Substitutions in a minibinder against a Methylothermaceae thiamine-binding protein

The starting design is a helical minibinder of 93 residues that lays its first and third helices against its target, a thiamine-binding protein domain-containing protein from Methylothermaceae. All structures and outcomes here are model predictions, and experiments might show something different.

Target sequence: MQIQVEFSIVPIGGDPHLARDIARCQQILLEHGLHVELHAMGTNIEGDWDTVMTAIRACHQALHQAGRPRLYGVLKIVSAGDGEKPFEDKVNRVQQFMVAGAD

Starting design: STPKEREMLKLAFILDVRVAFTSLISKLLDELDKAESVEEMERIYKSVLKEAEKAKEDIRKKYPAFPKILEGIAQEIKANLKEIYKDALAASN

Backbone model:
Amino acid sequence: MQIQVEFSIVPIGGDPHLARDIARCQQILLEHGLHVELHAMGTNIEGDWDTVMTAIRACHQALHQAGRPRLYGVLKIVSAGDGEKPFEDKVNRVQQFMVAGAD
Amino acid sequence: STPKEREMLKLAFILDVRVAFTSLISKLLDELDKAESVEEMERIYKSVLKEAEKAKEDIRKKYPAFPKILEGIAQEIKANLKEIYKDALAASN
């Protein structure tokens, strides 16, 4: 089953080098072959349900192994029945607005 | 600037915002978990909101090309900080 997820993971306590954690999670998601869009509030992921959930668990395991005692995670999940438009169409529209916007 | 240079600037902006506001959420969660009273929780929440505003202003100065995007993200961050605070209050009864 294909799903779309907004994923975030926030270490509680430990080393303040959060950029390394964000980069490591991004690498793990890409290594699982997922469609991934990094943004300021989290990471948008599209893929098979089991693959996405396996990759998210791998992110938590990697950060705990790197010395993060507690992690705060948020998942917002969209699943759609047959015939609904995929996440990629919605992400592409948002990216078009961000590029075209007067910034 | 080239299209590639503009893309690199936007990525740098997004990453700096992501790191700054992830750090604020991390700090809020950690300090609320250690708070011993509702009054202390409120002081922590107000202090983190003040830090969020300072971080937004620092990022605005560093990346003046993205004022609309930054304002929108800052509002979303404030909403997230508020939800964390409300959840912590509900759990503290």

On binder helix 1, R18 lies against target I22, A40 and G42 and hydrogen-bonds to the backbone of H39 and G42. Further along, binder T22, I25 and L29 cover target V10, I12, L18 and Y72, binder S26 hydrogen-bonds to the backbone of target P11, and binder D33 forms a salt bridge with target R70. On helix 3, I73 meets target A40, while E76 and I77 rest on target M41.

Every substitution is in the binder. Each mutant is made from, and compared with, the best design so far, called the parent.

1. What do R18→M and S26→F do together? The mutant ranks far lower and is dropped. It cannot be placed reliably on the target, so its contacts are unknown. Neither new side chain can supply the hydrogen bonds that R18 and S26 make to the target backbone, a plausible cause that cannot be pinned on either substitution alone.

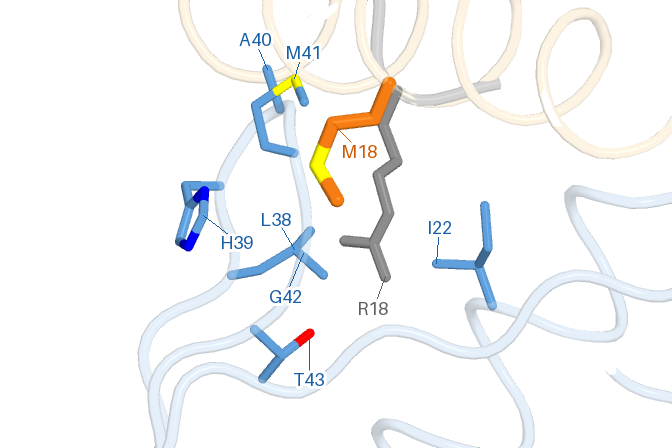
R18→M, overlaid on the parent's pose, with the old side chain gray, the new one orange, and target residues including I22, H39, A40 and G42 blue. Throughout, dashed lines are the polar contacts of just the one model drawn; a bond that most other predictions lack is treated as absent in the text.

2. How does the design fare with I73→A and N80→R on helix 3? Predicted affinity rises, and this mutant becomes the parent. The small A73 only grazes target A40 and M41. Where N80 hardly reached target M41, the longer R80 lies on the strand residue V74, despite the positive charge of target K76 nearby. That added reach may help, but the two substitutions are not tested separately.

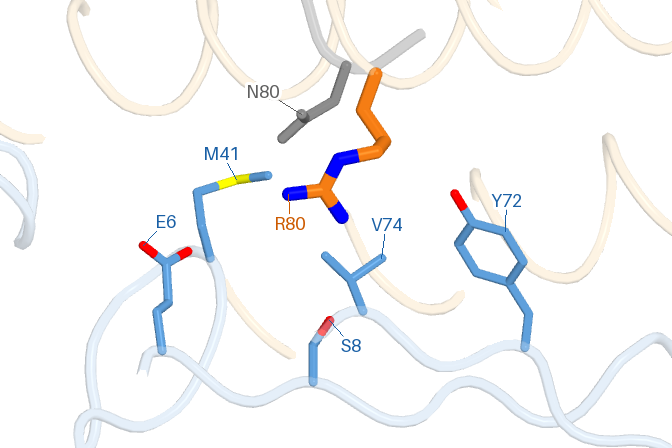
N80→R with target E6, S8, M41, Y72 and V74.

3. Does I77→V matter? The rank is about the same, and the parent stays. Valine still rests on target M41, which binder F21 now also contacts, so isoleucine's extra carbon seems dispensable.

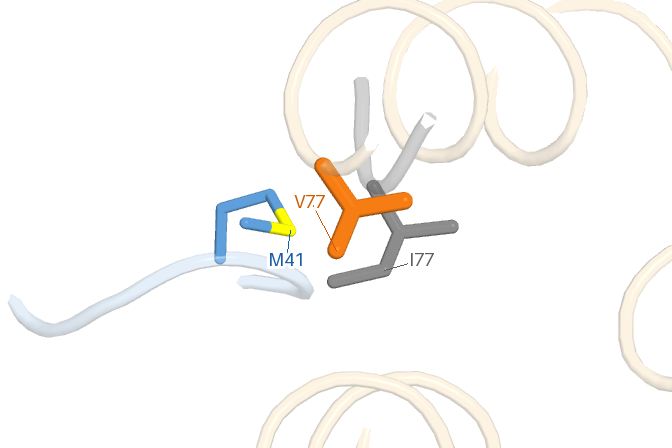
I77→V beside target M41.

4. What follows from V17→A with V38→E? Predicted binding hardly changes, and neither is kept. A17 retains only a light touch on target A40, and position 38, on helix 2, has no lasting target contact in either form. Elsewhere, binder F21 and R80 pick up target M41, while binder S26 loses its hydrogen bond to target G13.

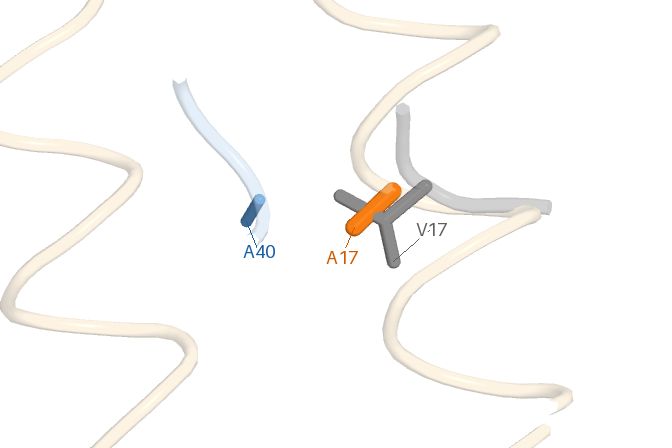
V17→A beside target A40.

5. Where does S26→Y rank? It ranks lower, so serine stays. S26 hydrogen-bonds to the backbone of target P11 and G13, whereas tyrosine bonds to that of G14 and lies across G13, P16 and L18. The binder shifts, and its D30 loses contact with target G13, suggesting that this parent does not easily fit a ring beside the loop.

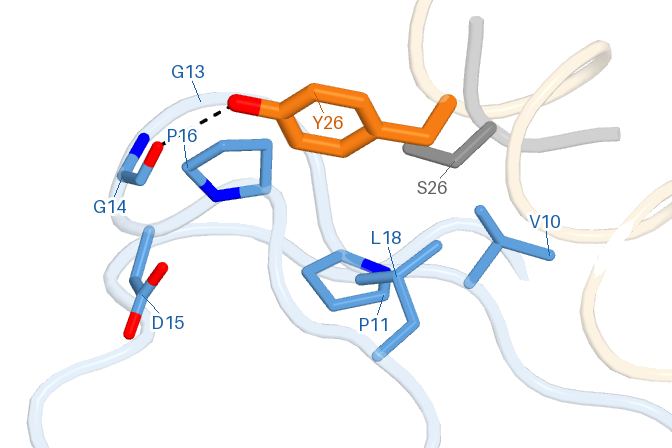
S26→Y with target P11, G13, G14, P16 and L18.

6. What is the effect of I25→V? Predicted affinity holds about steady, and the parent is retained. Both side chains contact target V10 and Y72, so this hydrophobic strand surface appears to accept either branched residue.

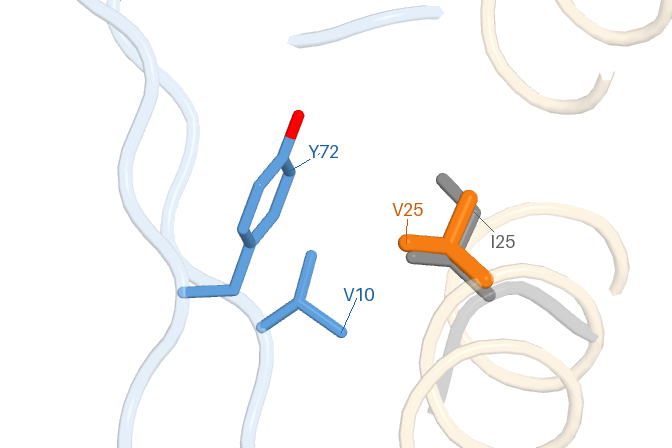
I25→V with target V10 and Y72.

7. How does T22→N compare with the parent? It is a better predicted binder and is carried forward. Threonine contacts target V10 and L18, while asparagine keeps only V10. Binder A73 gains contact with target M41, and binder R18 loses a hydrogen bond to target T43. These contacts do not readily explain the gain.

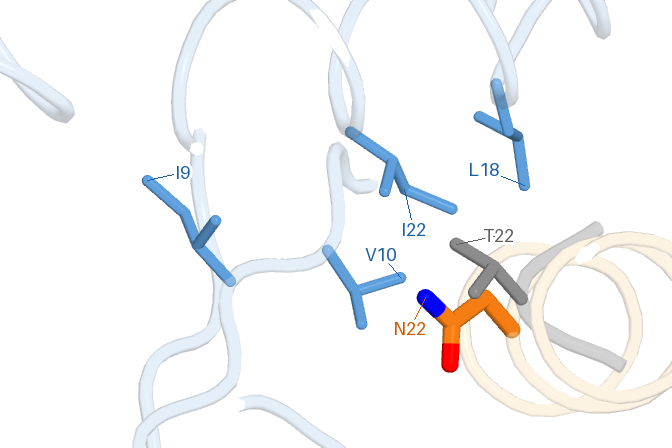
T22→N with target I9, V10, L18 and I22.

8. What does reversing a charge with E76→R do? It is predicted to improve binding and joins the parent. Glutamate sat near the negative E6 on a target strand. Arginine forms a salt bridge with E6 and keeps the contact with target M41. Turning repulsion into attraction probably outweighs having the positive target K76 close by.

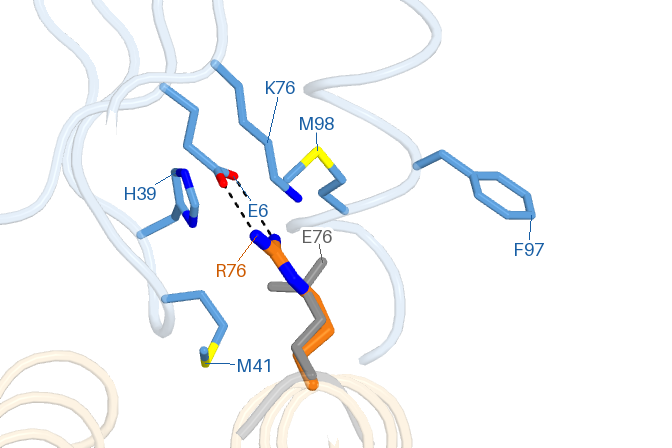
E76→R with target E6, M41 and K76.

9. And R76→I at the same position? Predicted affinity falls, so arginine remains. Isoleucine still touches target M41 but cannot pair with E6, and binder I69 loses contact with target G101. Hydrophobic contact alone seems unable to replace the polar interaction.

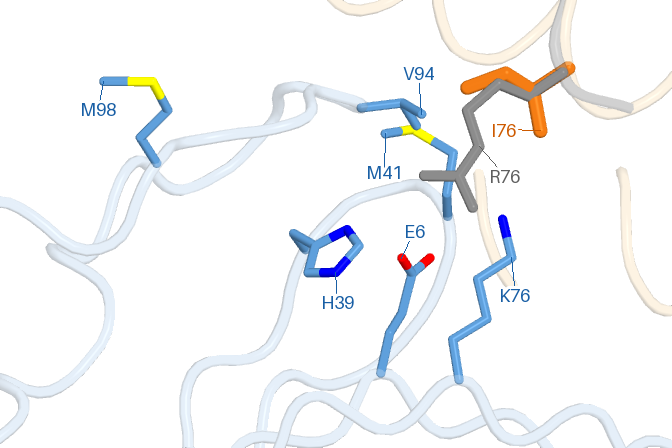
R76→I with target E6, M41, K76 and M98.

10. What comes of two tryptophans, V19→W and A73→W? The mutant is a poorer predicted binder and is set aside. W19 touches target A19 as valine did, and W73 extends from target M41 onto H39 and A40. However, binder R18 loses its hydrogen bond to the backbone of target H39, and a bond between the backbones of binder S26 and target G13 also disappears. The added bulk may disturb these bonds, though either ring could be responsible.

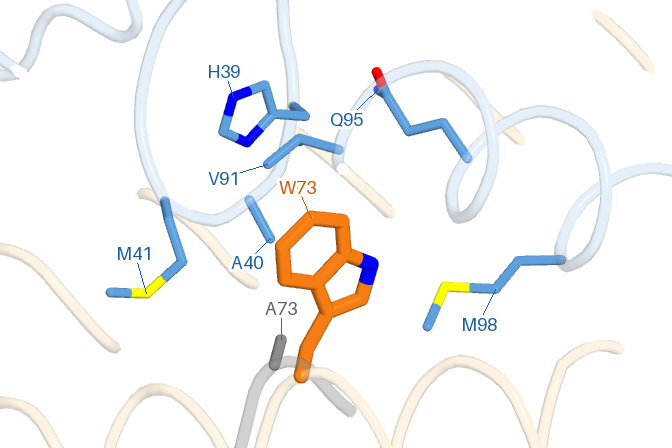
A73→W with target H39, A40, M41 and M98.

11. What happens when V17→A is paired with I77→L? The mutant ranks higher, and both substitutions pass into the parent. Contacts offer no clear reason, since A17 only brushes target A40 and L77 only brushes target M41, where their predecessors sat more closely. V17→A made little difference alongside V38→E, which hints at a role for leucine, but that was in another parent and does not isolate it.

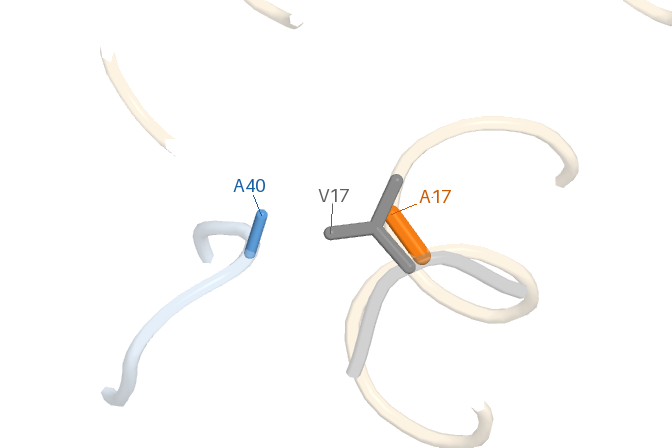
V17→A next to target A40.

12. Does adding a charge with A12→K change anything? The mutant ranks about level with the parent and is not adopted. Neither side chain at this helix 1 position makes steady contact with the target, which probably accounts for the result.

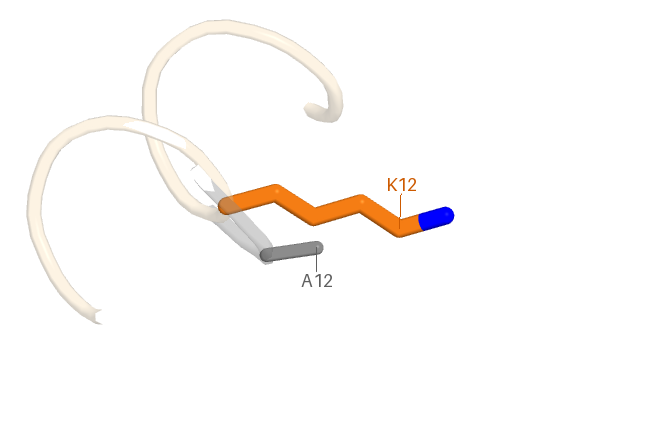
A12→K, with no target residue near enough to draw.

13. How do I14→Q and R18→W fare? Together they are predicted to impair binding and are discarded. Q14 keeps target H39, gives up L38 and hydrogen-bonds to the backbone of A40. W18 contacts target L18 and L38 as well as I22, A40 and G42, but lacks arginine's hydrogen bonds to H39, G42 and T43. As in mutant 1, losing those bonds is a likely cost, although R18 is never replaced alone.

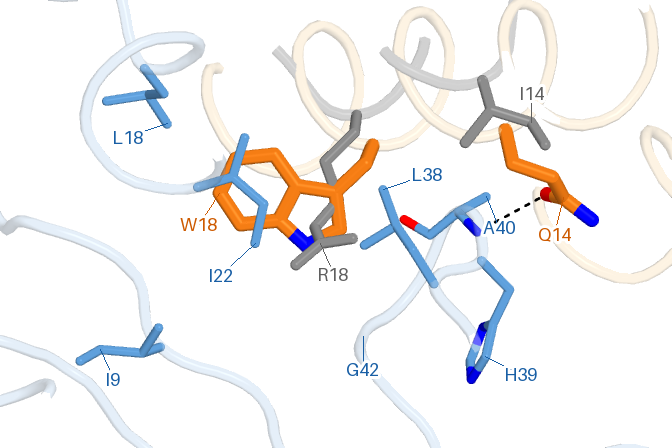
R18→W and I14→Q with target L18, I22, L38, H39, A40 and G42.

14. What does S26→Y do in the current parent? This time predicted affinity is about unchanged, and serine is retained. Tyrosine again trades hydrogen bonds to target P11 and G13 for one to G14 and spreads over the loop, while binder F21 and L77 gain contact with target M41. The contrast with mutant 5 suggests that the ring's cost depends on the rest of the binder.

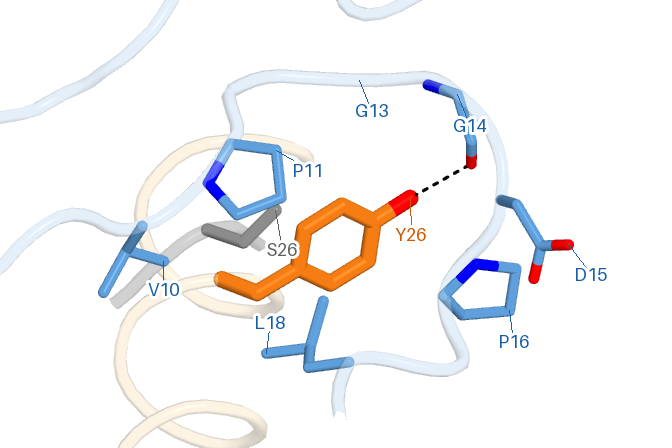
S26→Y among target P11, G13, G14, P16 and L18.

15. Where do F21→Y and R76→Y leave the design? It ranks roughly the same, so the parent stands. Y21 rests on target M41, which phenylalanine only skimmed. Y76 loses the salt bridge but hydrogen-bonds to target E6 and K76 and contacts M41 and M98. With mutants 8 and 9, this suggests that a polar partner for E6 matters more than positive charge itself, though Y21 may be compensating.

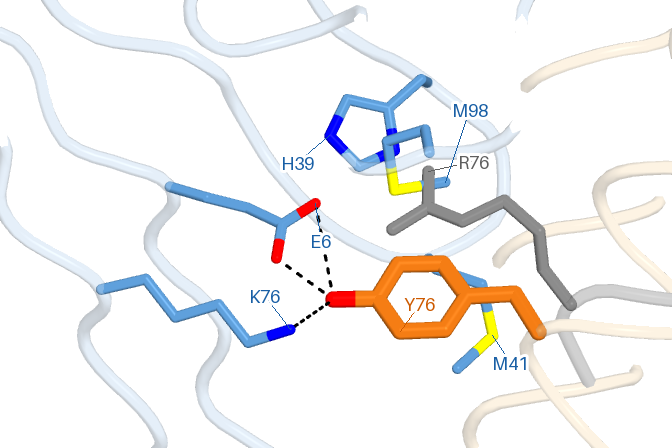
R76→Y with target E6, H39, M41, K76 and M98.

16. What if an acid becomes aromatic, as in D30→F? Predicted binding is much the same, and aspartate stays. Both residues touch G13 in the target loop, and the ring finds no additional partner.

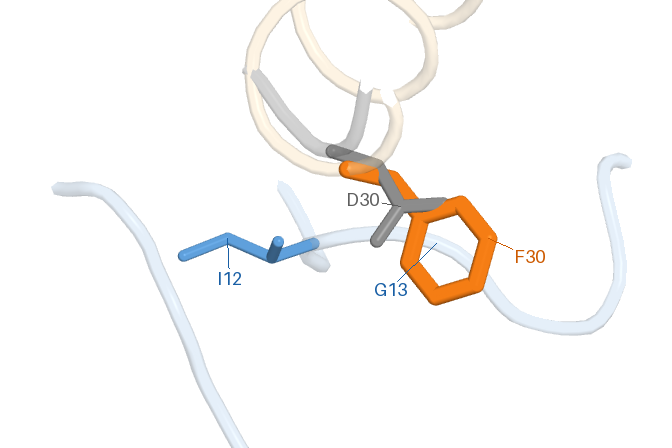
D30→F with target I12 and G13.

17. How does I25→M perform? It makes no clear difference to the rank and is not kept. Methionine holds target V10 but loses Y72. New contacts elsewhere, including binder F21 with target A40 and binder D30 with target I12, may offset that loss.

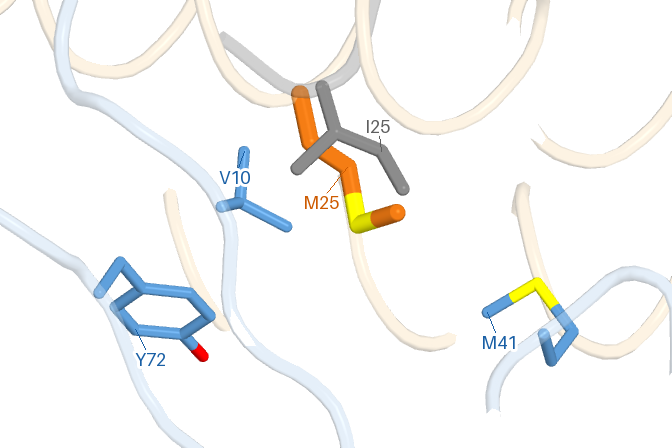
I25→M with target V10, M41 and Y72.

The best design overall is mutant 11, which carries V17→A, T22→N, I73→A, E76→R, I77→L and N80→R. It ranks far higher than the starting design, and its interface is predicted with confidence.

Final design: STPKEREMLKLAFILDARVAFNSLISKLLDELDKAESVEEMERIYKSVLKEAEKAKEDIRKKYPAFPKILEGAAQRLKARLKEIYKDALAASN

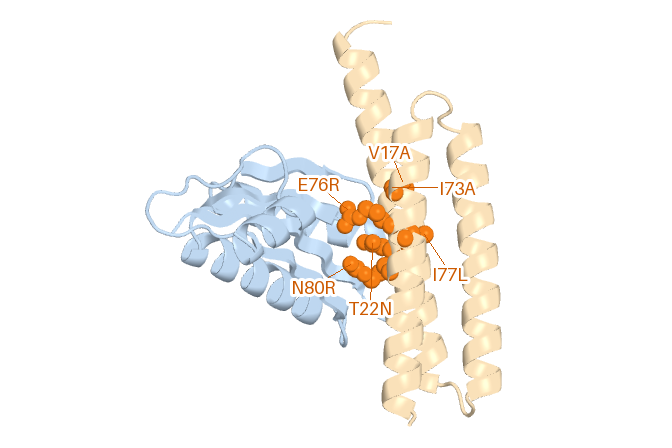
The whole final complex, with the target pale blue, the binder pale orange and the side chains that differ from the start as orange spheres.

On binder helix 1, the predictions favor arginine at 18, hydrogen-bonding to target T43 and the backbone of H39 and G42. They also favor asparagine over threonine at 22, and serine at 26 suits the backbone of target P11 and G13. Aliphatic side chains fill out this face: binder I14 on target L38 and H39, binder V19 on target A19, and binder I25 and L29 over target V10, I12 and Y72. Position 25 also accepts valine or methionine. Binder D33 pairs with target R70, though it is never varied.

On helix 3, the predictions favor a polar partner for target E6 at position 76, either arginine or, alongside Y21, tyrosine. Binder R80 reaches target Y72 and V74, and binder I84 adds contact with Y72. They weigh against glutamate or isoleucine at 76, tryptophans at 19 and 73 together, and combinations that swap R18 for a hydrophobic residue. An aromatic ring at 26 is at best neutral for predicted binding.